# A minibinder for nascent polypeptide-associated complex protein

The target is nascent polypeptide-associated complex protein, possibly just one domain of it.

Target sequence: MRSMPGMDPKKVQQMMKQLNMNIEEIPAERVIIETKTKKLVIQNPEVMVTKMMGKDVYQVTGSVSEQFATSEDDIRLVMEQTGKDRETVAKKLEELSNDLARAIIELKEEEKRK

Starting binder: GKALRKLKKFLAKKLEEEGAEGITEEDVKAFIVEIAKELKDESEESLIAFMSYINDVMLLLKKKDYKALEELIKSQ

Computed backbone of the complex, before any changes:
Amino acid sequence: MRSMPGMDPKKVQQMMKQLNMNIEEIPAERVIIETKTKKLVIQNPEVMVTKMMGKDVYQVTGSVSEQFATSEDDIRLVMEQTGKDRETVAKKLEELSNDLARAIIELKEEEKRK
Amino acid sequence: GKALRKLKKFLAKKLEEEGAEGITEEDVKAFIVEIAKELKDESEESLIAFMSYINDVMLLLKKKDYKALEELIKSQ
Repeated sequence: MRSMPGMDPKKVQQMMKQLNMNIEEIPAERVIIETKTKKLVIQNPEVMVTKMMGKDVYQVTGSVSEQFATSEDDIRLVMEQTGKDRETVAKKLEELSNDLARAIIELKEEEKRK
Repeated sequence: GKALRKLKKFLAKKLEEEGAEGITEEDVKAFIVEIAKELKDESEESLIAFMSYINDVMLLLKKKDYKALEELIKSQ
């Protein structure tokens, strides 16, 4: 016997709402899992969530990369070399996965434009 | 738990009768509605396992990755 006699998709969706159930794909650009020492970054992940009975279950699938926490010493070094403020430097280092040389080069290129 | 076993049986039967391409997101949602009362009696661990399996199945259905879907259903 077929599993769903007589129930149309709209009625199924209405009953799911009445039962506080939801299944959806989240169109995330990235997922970041932060620990005390590093970030696990998943770019262009596939994210599904189910919500049922007061529980939320997220499934995240994709390639994981590690980004170590930016040290204060590294921030100060880049600030000294570029003349940029802390917020600008920290953001650039985060974007570049703590690549100091590349951060210095890119921030100096911004300085030349001004 | 019991709900997850019923879902696996439902999907295995659909796979055998109609193939992976015959399984739809609506089929899974209708099954969930049908079994909703039993979900209230599941332990937290069993409910989370059921929900995790639903996530796996729905993602593969959205991707239309029927080979992976068939493998998932048969891996039980």

Every structure and every verdict on binding here comes from computation, not experiment.

## The target's N-terminal region

We begin with two swaps, E18→A in the binder's first helix and D27→K in its second. E18 only grazes the target's R2, and D27 its M4. This mutant scores far below the parent sequence and has no reliable predicted placement. Such faint contacts don't explain the drop, and we can't separate the swaps.

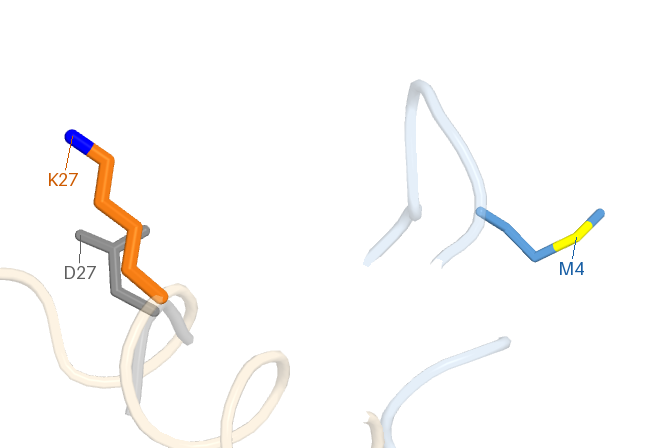
D27→K near the target's M4, with the old side chain gray, the new one orange and target residues blue. Each close-up shows one of several predicted models, with close polar atoms joined by dashes; the discussion ignores those that don't recur across predictions.

Now take K29→N, in helix 2, where the lysine lies against the target's M16. The result is far below the parent, with no dependable pose. Asparagine is short and polar, so it probably can't replace the greasy stem of lysine.

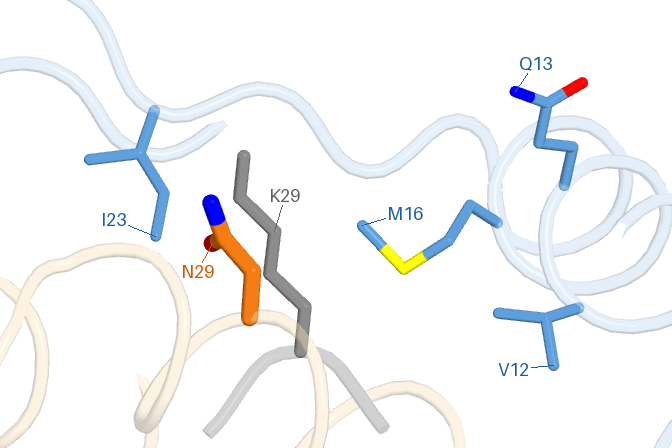
K29→N with the target's V12, Q13, M16 and I23.

## The target's strands and the M53 loop

Next come L39→D in helix 2 and L47→V in helix 3. Both leucines rest on the target's M53. Together the swaps score far below the parent, and the binder's position becomes uncertain. A charge beside methionine and a shorter hydrophobic side chain could each contribute.

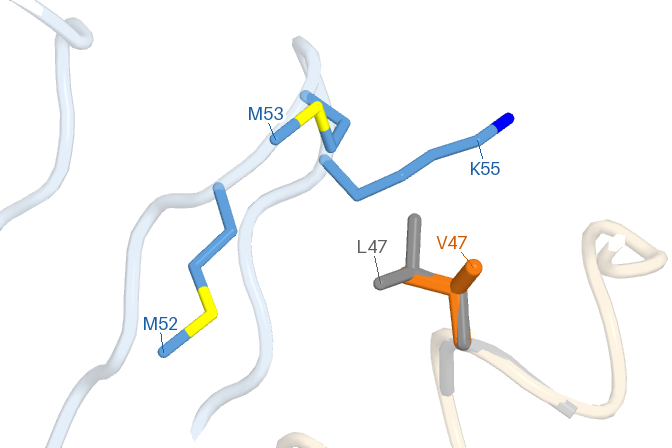
L47→V laid onto the parent's pose, with the target's M52, M53 and K55.

What about M51→E? This helix 3 methionine nestles among the target's T50, K51, M52, K55 and V57. The mutant scores far below the parent and yields no trustworthy complex. Despite the nearby lysines, burying a carboxylate here likely costs too much.

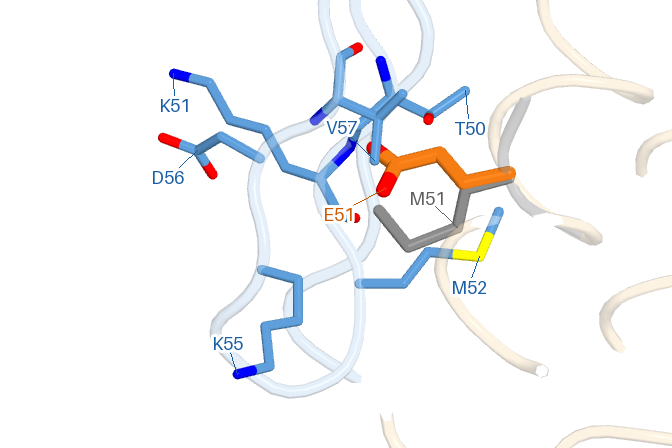
M51→E laid onto the parent's pose, with the target's T50, K51, M52, K55, D56 and V57.

Further along helix 3, we try L59→Y, where leucine touches the target's E46 and M48. It scores about level with the parent, which we keep. Tyrosine holds those contacts and adds a hydrogen bond to E46, while the binder's D56 loses one to the target's Q59. Gain and loss may cancel.

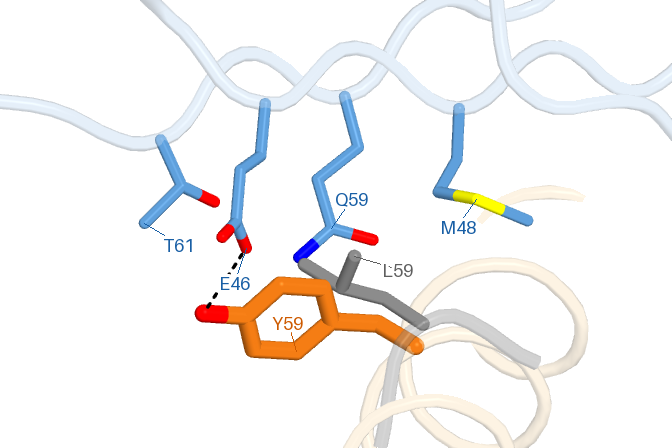
L59→Y with the target's E46, M48, Q59 and T61.

We revisit both positions with M51→A and L59→W, replacing the methionine on the target's T50–V57 stretch and the leucine on its E46 and M48. The pair roughly ties the parent and isn't kept. Alanine still touches T50 and V57, and the binder's I48 now meets V57 too. Tryptophan reaches the target's E25 and hydrogen-bonds to E46. Position 51 seems to tolerate lost bulk better than added charge, at least alongside this tryptophan.

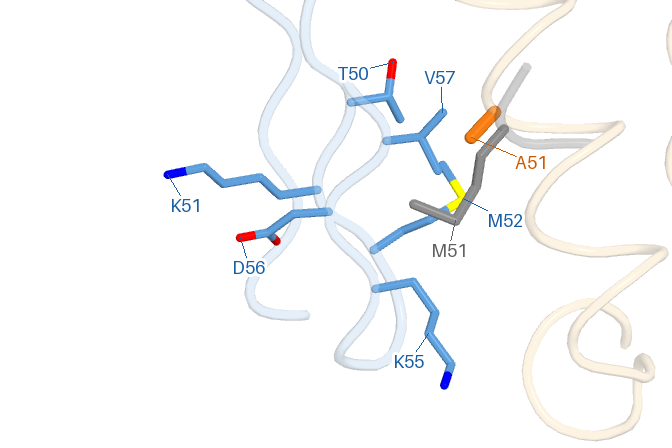
M51→A with the target's T50, K51, M52, K55, D56 and V57.

Here is L47→K, a single swap of a leucine that leans on the target's M53. It scores far below the parent, with no convincing pose. Lysine brings charge to a methionine-rich patch, close to the target's own K55, so this spot probably needs a nonpolar side chain.

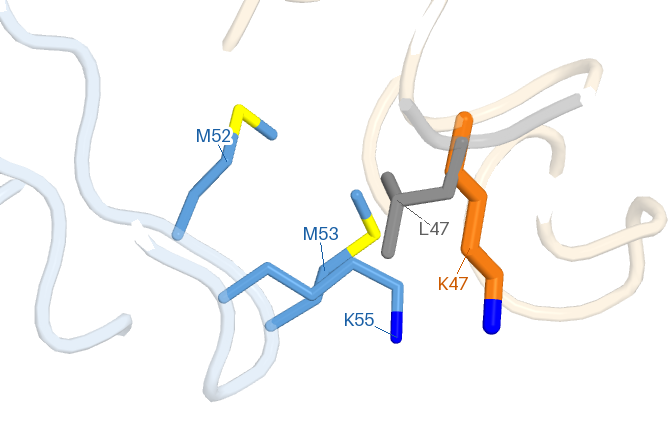
L47→K with the target's M52, M53 and K55.

## The target's helical patch and strand face

Back in helix 2, V33→M replaces a valine that sits against the target's M15. This one lands far below the parent, and the prediction can't place it reliably. Both side chains are hydrophobic, so I suspect shape: methionine may be too long for the space.

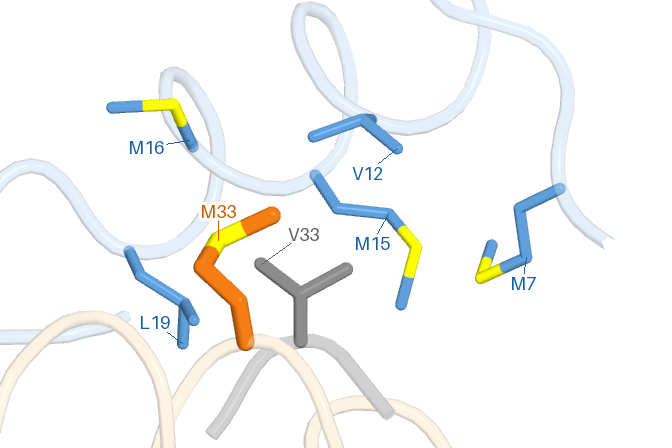
V33→M with the target's M7, V12, M15, M16 and L19.

Now we make L59→W alone, again replacing the leucine on the target's E46 and M48. It scores on a par with the parent, which stays. Tryptophan adds the E25 contact and E46 hydrogen bond, but the binder's D56 loses its backbone hydrogen bond to the target's Q59. Since adding M51→A also gave a tie, that alanine apparently costs little.

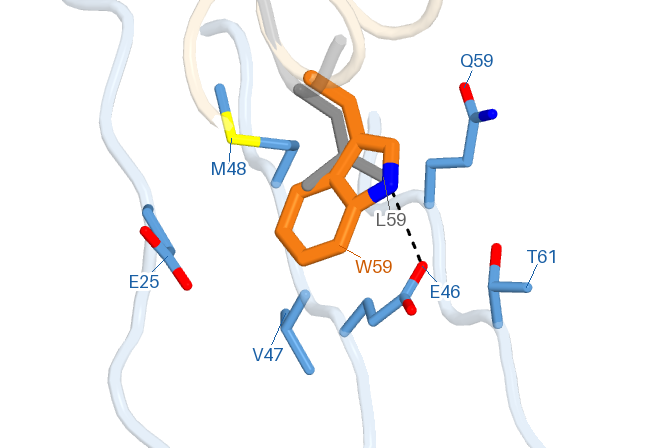
L59→W with the target's E25, E46, V47, M48, Q59 and T61.

The next mutant combines V33→L with F50→W in helix 3. The valine contacts the target's M15, and the phenylalanine its M52. We end up far below the parent, without a credible pose. Both swaps add bulk. Crowding at position 33 would fit the methionine result, but tryptophan could equally be responsible.

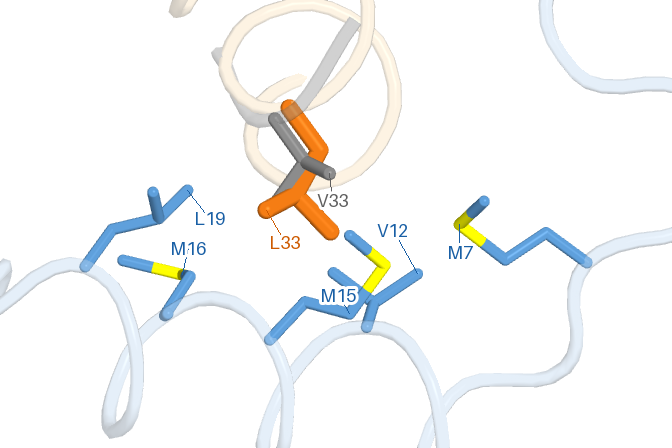
V33→L laid onto the parent's pose, with the target's M7, V12, M15, M16 and L19.

Consider L47→V with I54→V, both in helix 3, where L47 meets the target's M53 and I54 its I23. This mutant scores below the parent. V47 touches the target's K55 instead, V54 only brushes I23 and T50, and the binder's E44 loses its salt bridge to K55. Shorter side chains probably loosen the packing, though neither swap is isolated.

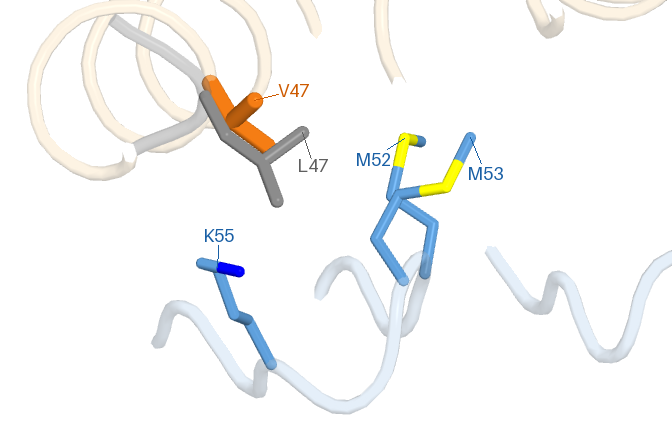
L47→V with the target's M52, M53 and K55.

## The target's M7 loop and its neighbors

We turn to E26→N in helix 2 and D56→Q in helix 3. E26 lies on the target's P9, while D56 hydrogen-bonds to its Q59 through both backbone and side chain. The mutant scores above the parent and becomes our new parent sequence. N26 stays on P9 and adds a hydrogen bond to the backbone of the target's M7. Q56 keeps only the backbone bond, and the binder's I48 picks up the target's V57. The new bond or the removal of negative charge may help, but we can't credit either swap alone.

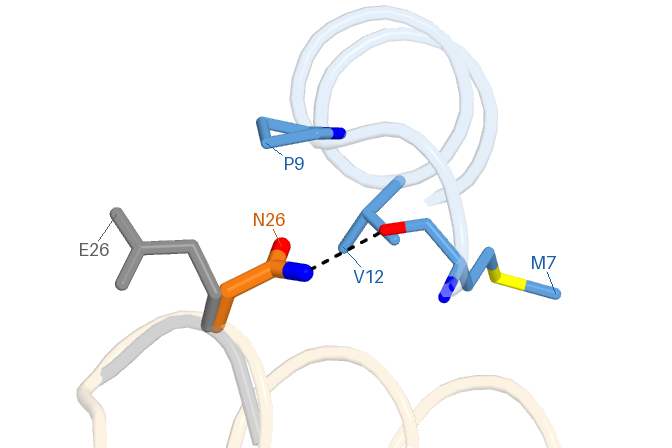
E26→N with the target's M7, P9 and V12.

One helical turn away we try A30→S. In this parent, the alanine skims the target's M4, M7 and V12. The score is essentially unchanged, so alanine stays. Serine also hydrogen-bonds to the M7 backbone, perhaps only repaying the cost of taking its hydroxyl out of water.

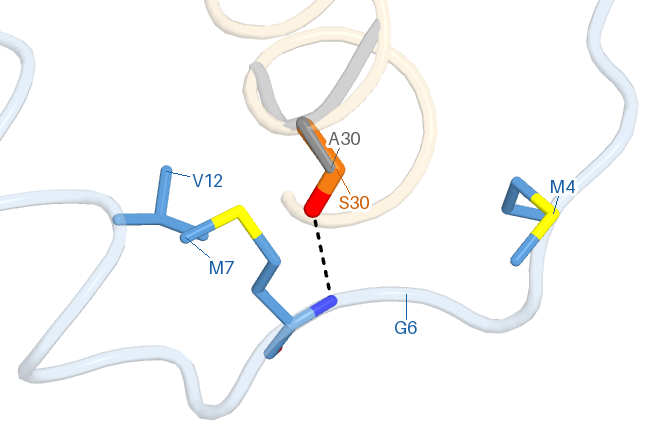
A30→S with the target's M4, G6, M7 and V12.

Now I32→V in helix 2 joins K62→R in helix 3. I32 contacts the target's M21 and M52, and K62 its M48. Conservative as they look, the swaps score far below the parent and leave the pose unresolved. Valine may underfill the space between the methionines, or arginine's broader tip may fit poorly.

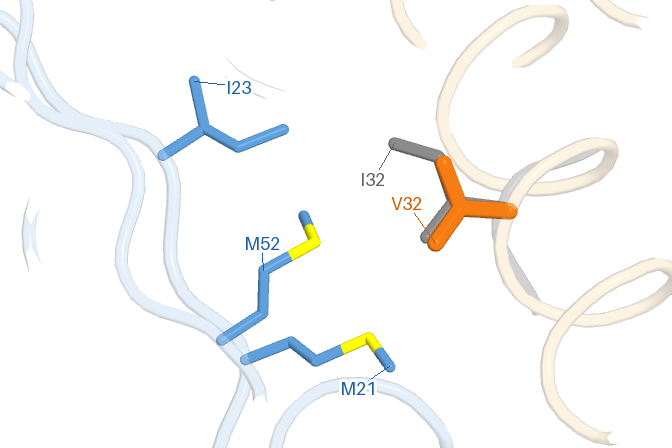
I32→V laid onto the parent's pose, with the target's M21, I23 and M52.

Within helix 2, we pair E34→D with A36→G. E34 hardly reaches the target's R2 and M4, while A36 rests on its L19. This mutant scores about even with the parent and isn't carried forward. D34 has no lasting target contact, and G36 just grazes M21 and M53. A new salt bridge from the binder's K62 to the target's E25 may offset the lost packing.

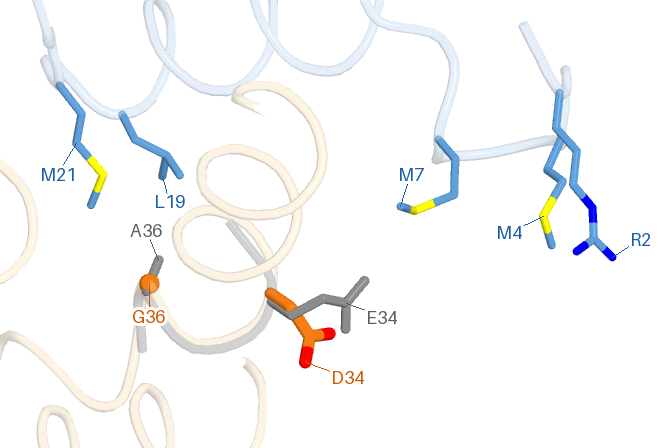
A36→G and E34→D with the target's R2, M4, M7, L19 and M21.

## The target's V12–M16 surface

We try V33→M on the current parent, where valine still touches the target's M15. Again the mutant scores far below, with no reliable placement. The same result on two backgrounds strengthens the inference that space here is tight.

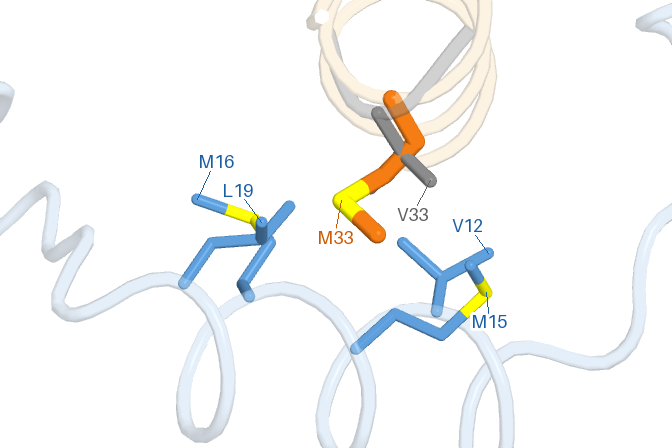
V33→M laid onto the parent's pose, with the target's V12, M15, M16 and L19.

Then there is K29→L. In this parent, the lysine hydrogen-bonds to the target's Q13 and lies against its M16. Leucine scores above the parent, and we keep it. It gives up those contacts and settles on the target's V12, while the binder's I32 slips off the target's M52. Taken with asparagine earlier, this suggests that position 29 values nonpolar surface over hydrogen bonding. Leucine also favors a helix more than asparagine does.

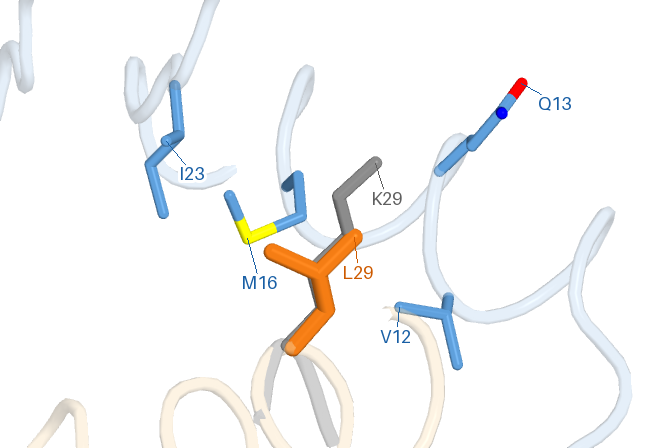
K29→L with the target's V12, Q13, M16 and I23.

## The whole interface

The best design carries E26→N, K29→L and D56→Q. It scores far above the starting binder, with a confidently predicted interface.

Final binder: GKALRKLKKFLAKKLEEEGAEGITENDVLAFIVEIAKELKDESEESLIAFMSYINQVMLLLKKKDYKALEELIKSQ

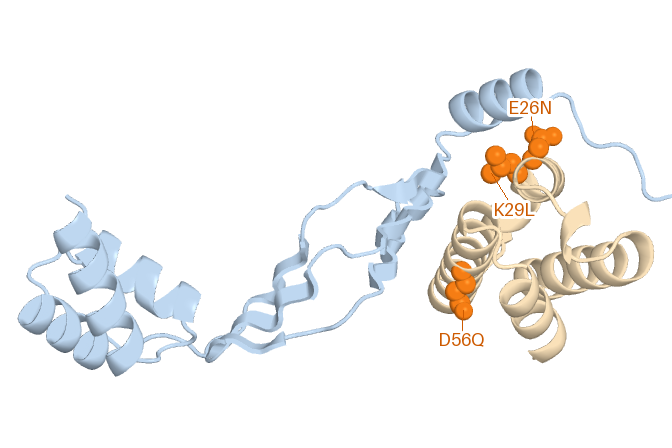
The final complex, with the target pale blue, the binder pale orange and side chains changed from the start as orange spheres.

So what does this target want? The predictions favor well-fitted hydrophobic side chains against its many methionines. On the binder's helix 2, that means leucine at 29 against the target's V12, and compact valine at 33 against M15 and M16. The binder's I32 and L39 cover the target's M21 and M53, though each was changed only alongside another swap.

On helix 3, the binder's L47, F50 and M51 gather around the target's M52, while I54 and M58 cover its I23. Position 51 appears to accept alanine, and position 59 takes leucine or a large aromatic about equally well.

Polar contacts complete the modelled interface. The binder's N26 bonds to the target's M7 backbone, N55 to the backbone of T50 and V57, and Q56 to Q59. The binder's E44 and K63 form salt bridges with the target's K55 and E46.

The predictions argue against lysine at binder position 47, glutamate at 51, asparagine at 29 and longer side chains at 33. They also caution against trimming the hydrophobic contacts at 32, 47 and 54, and against expecting an extra hydrogen bond alone to improve binding.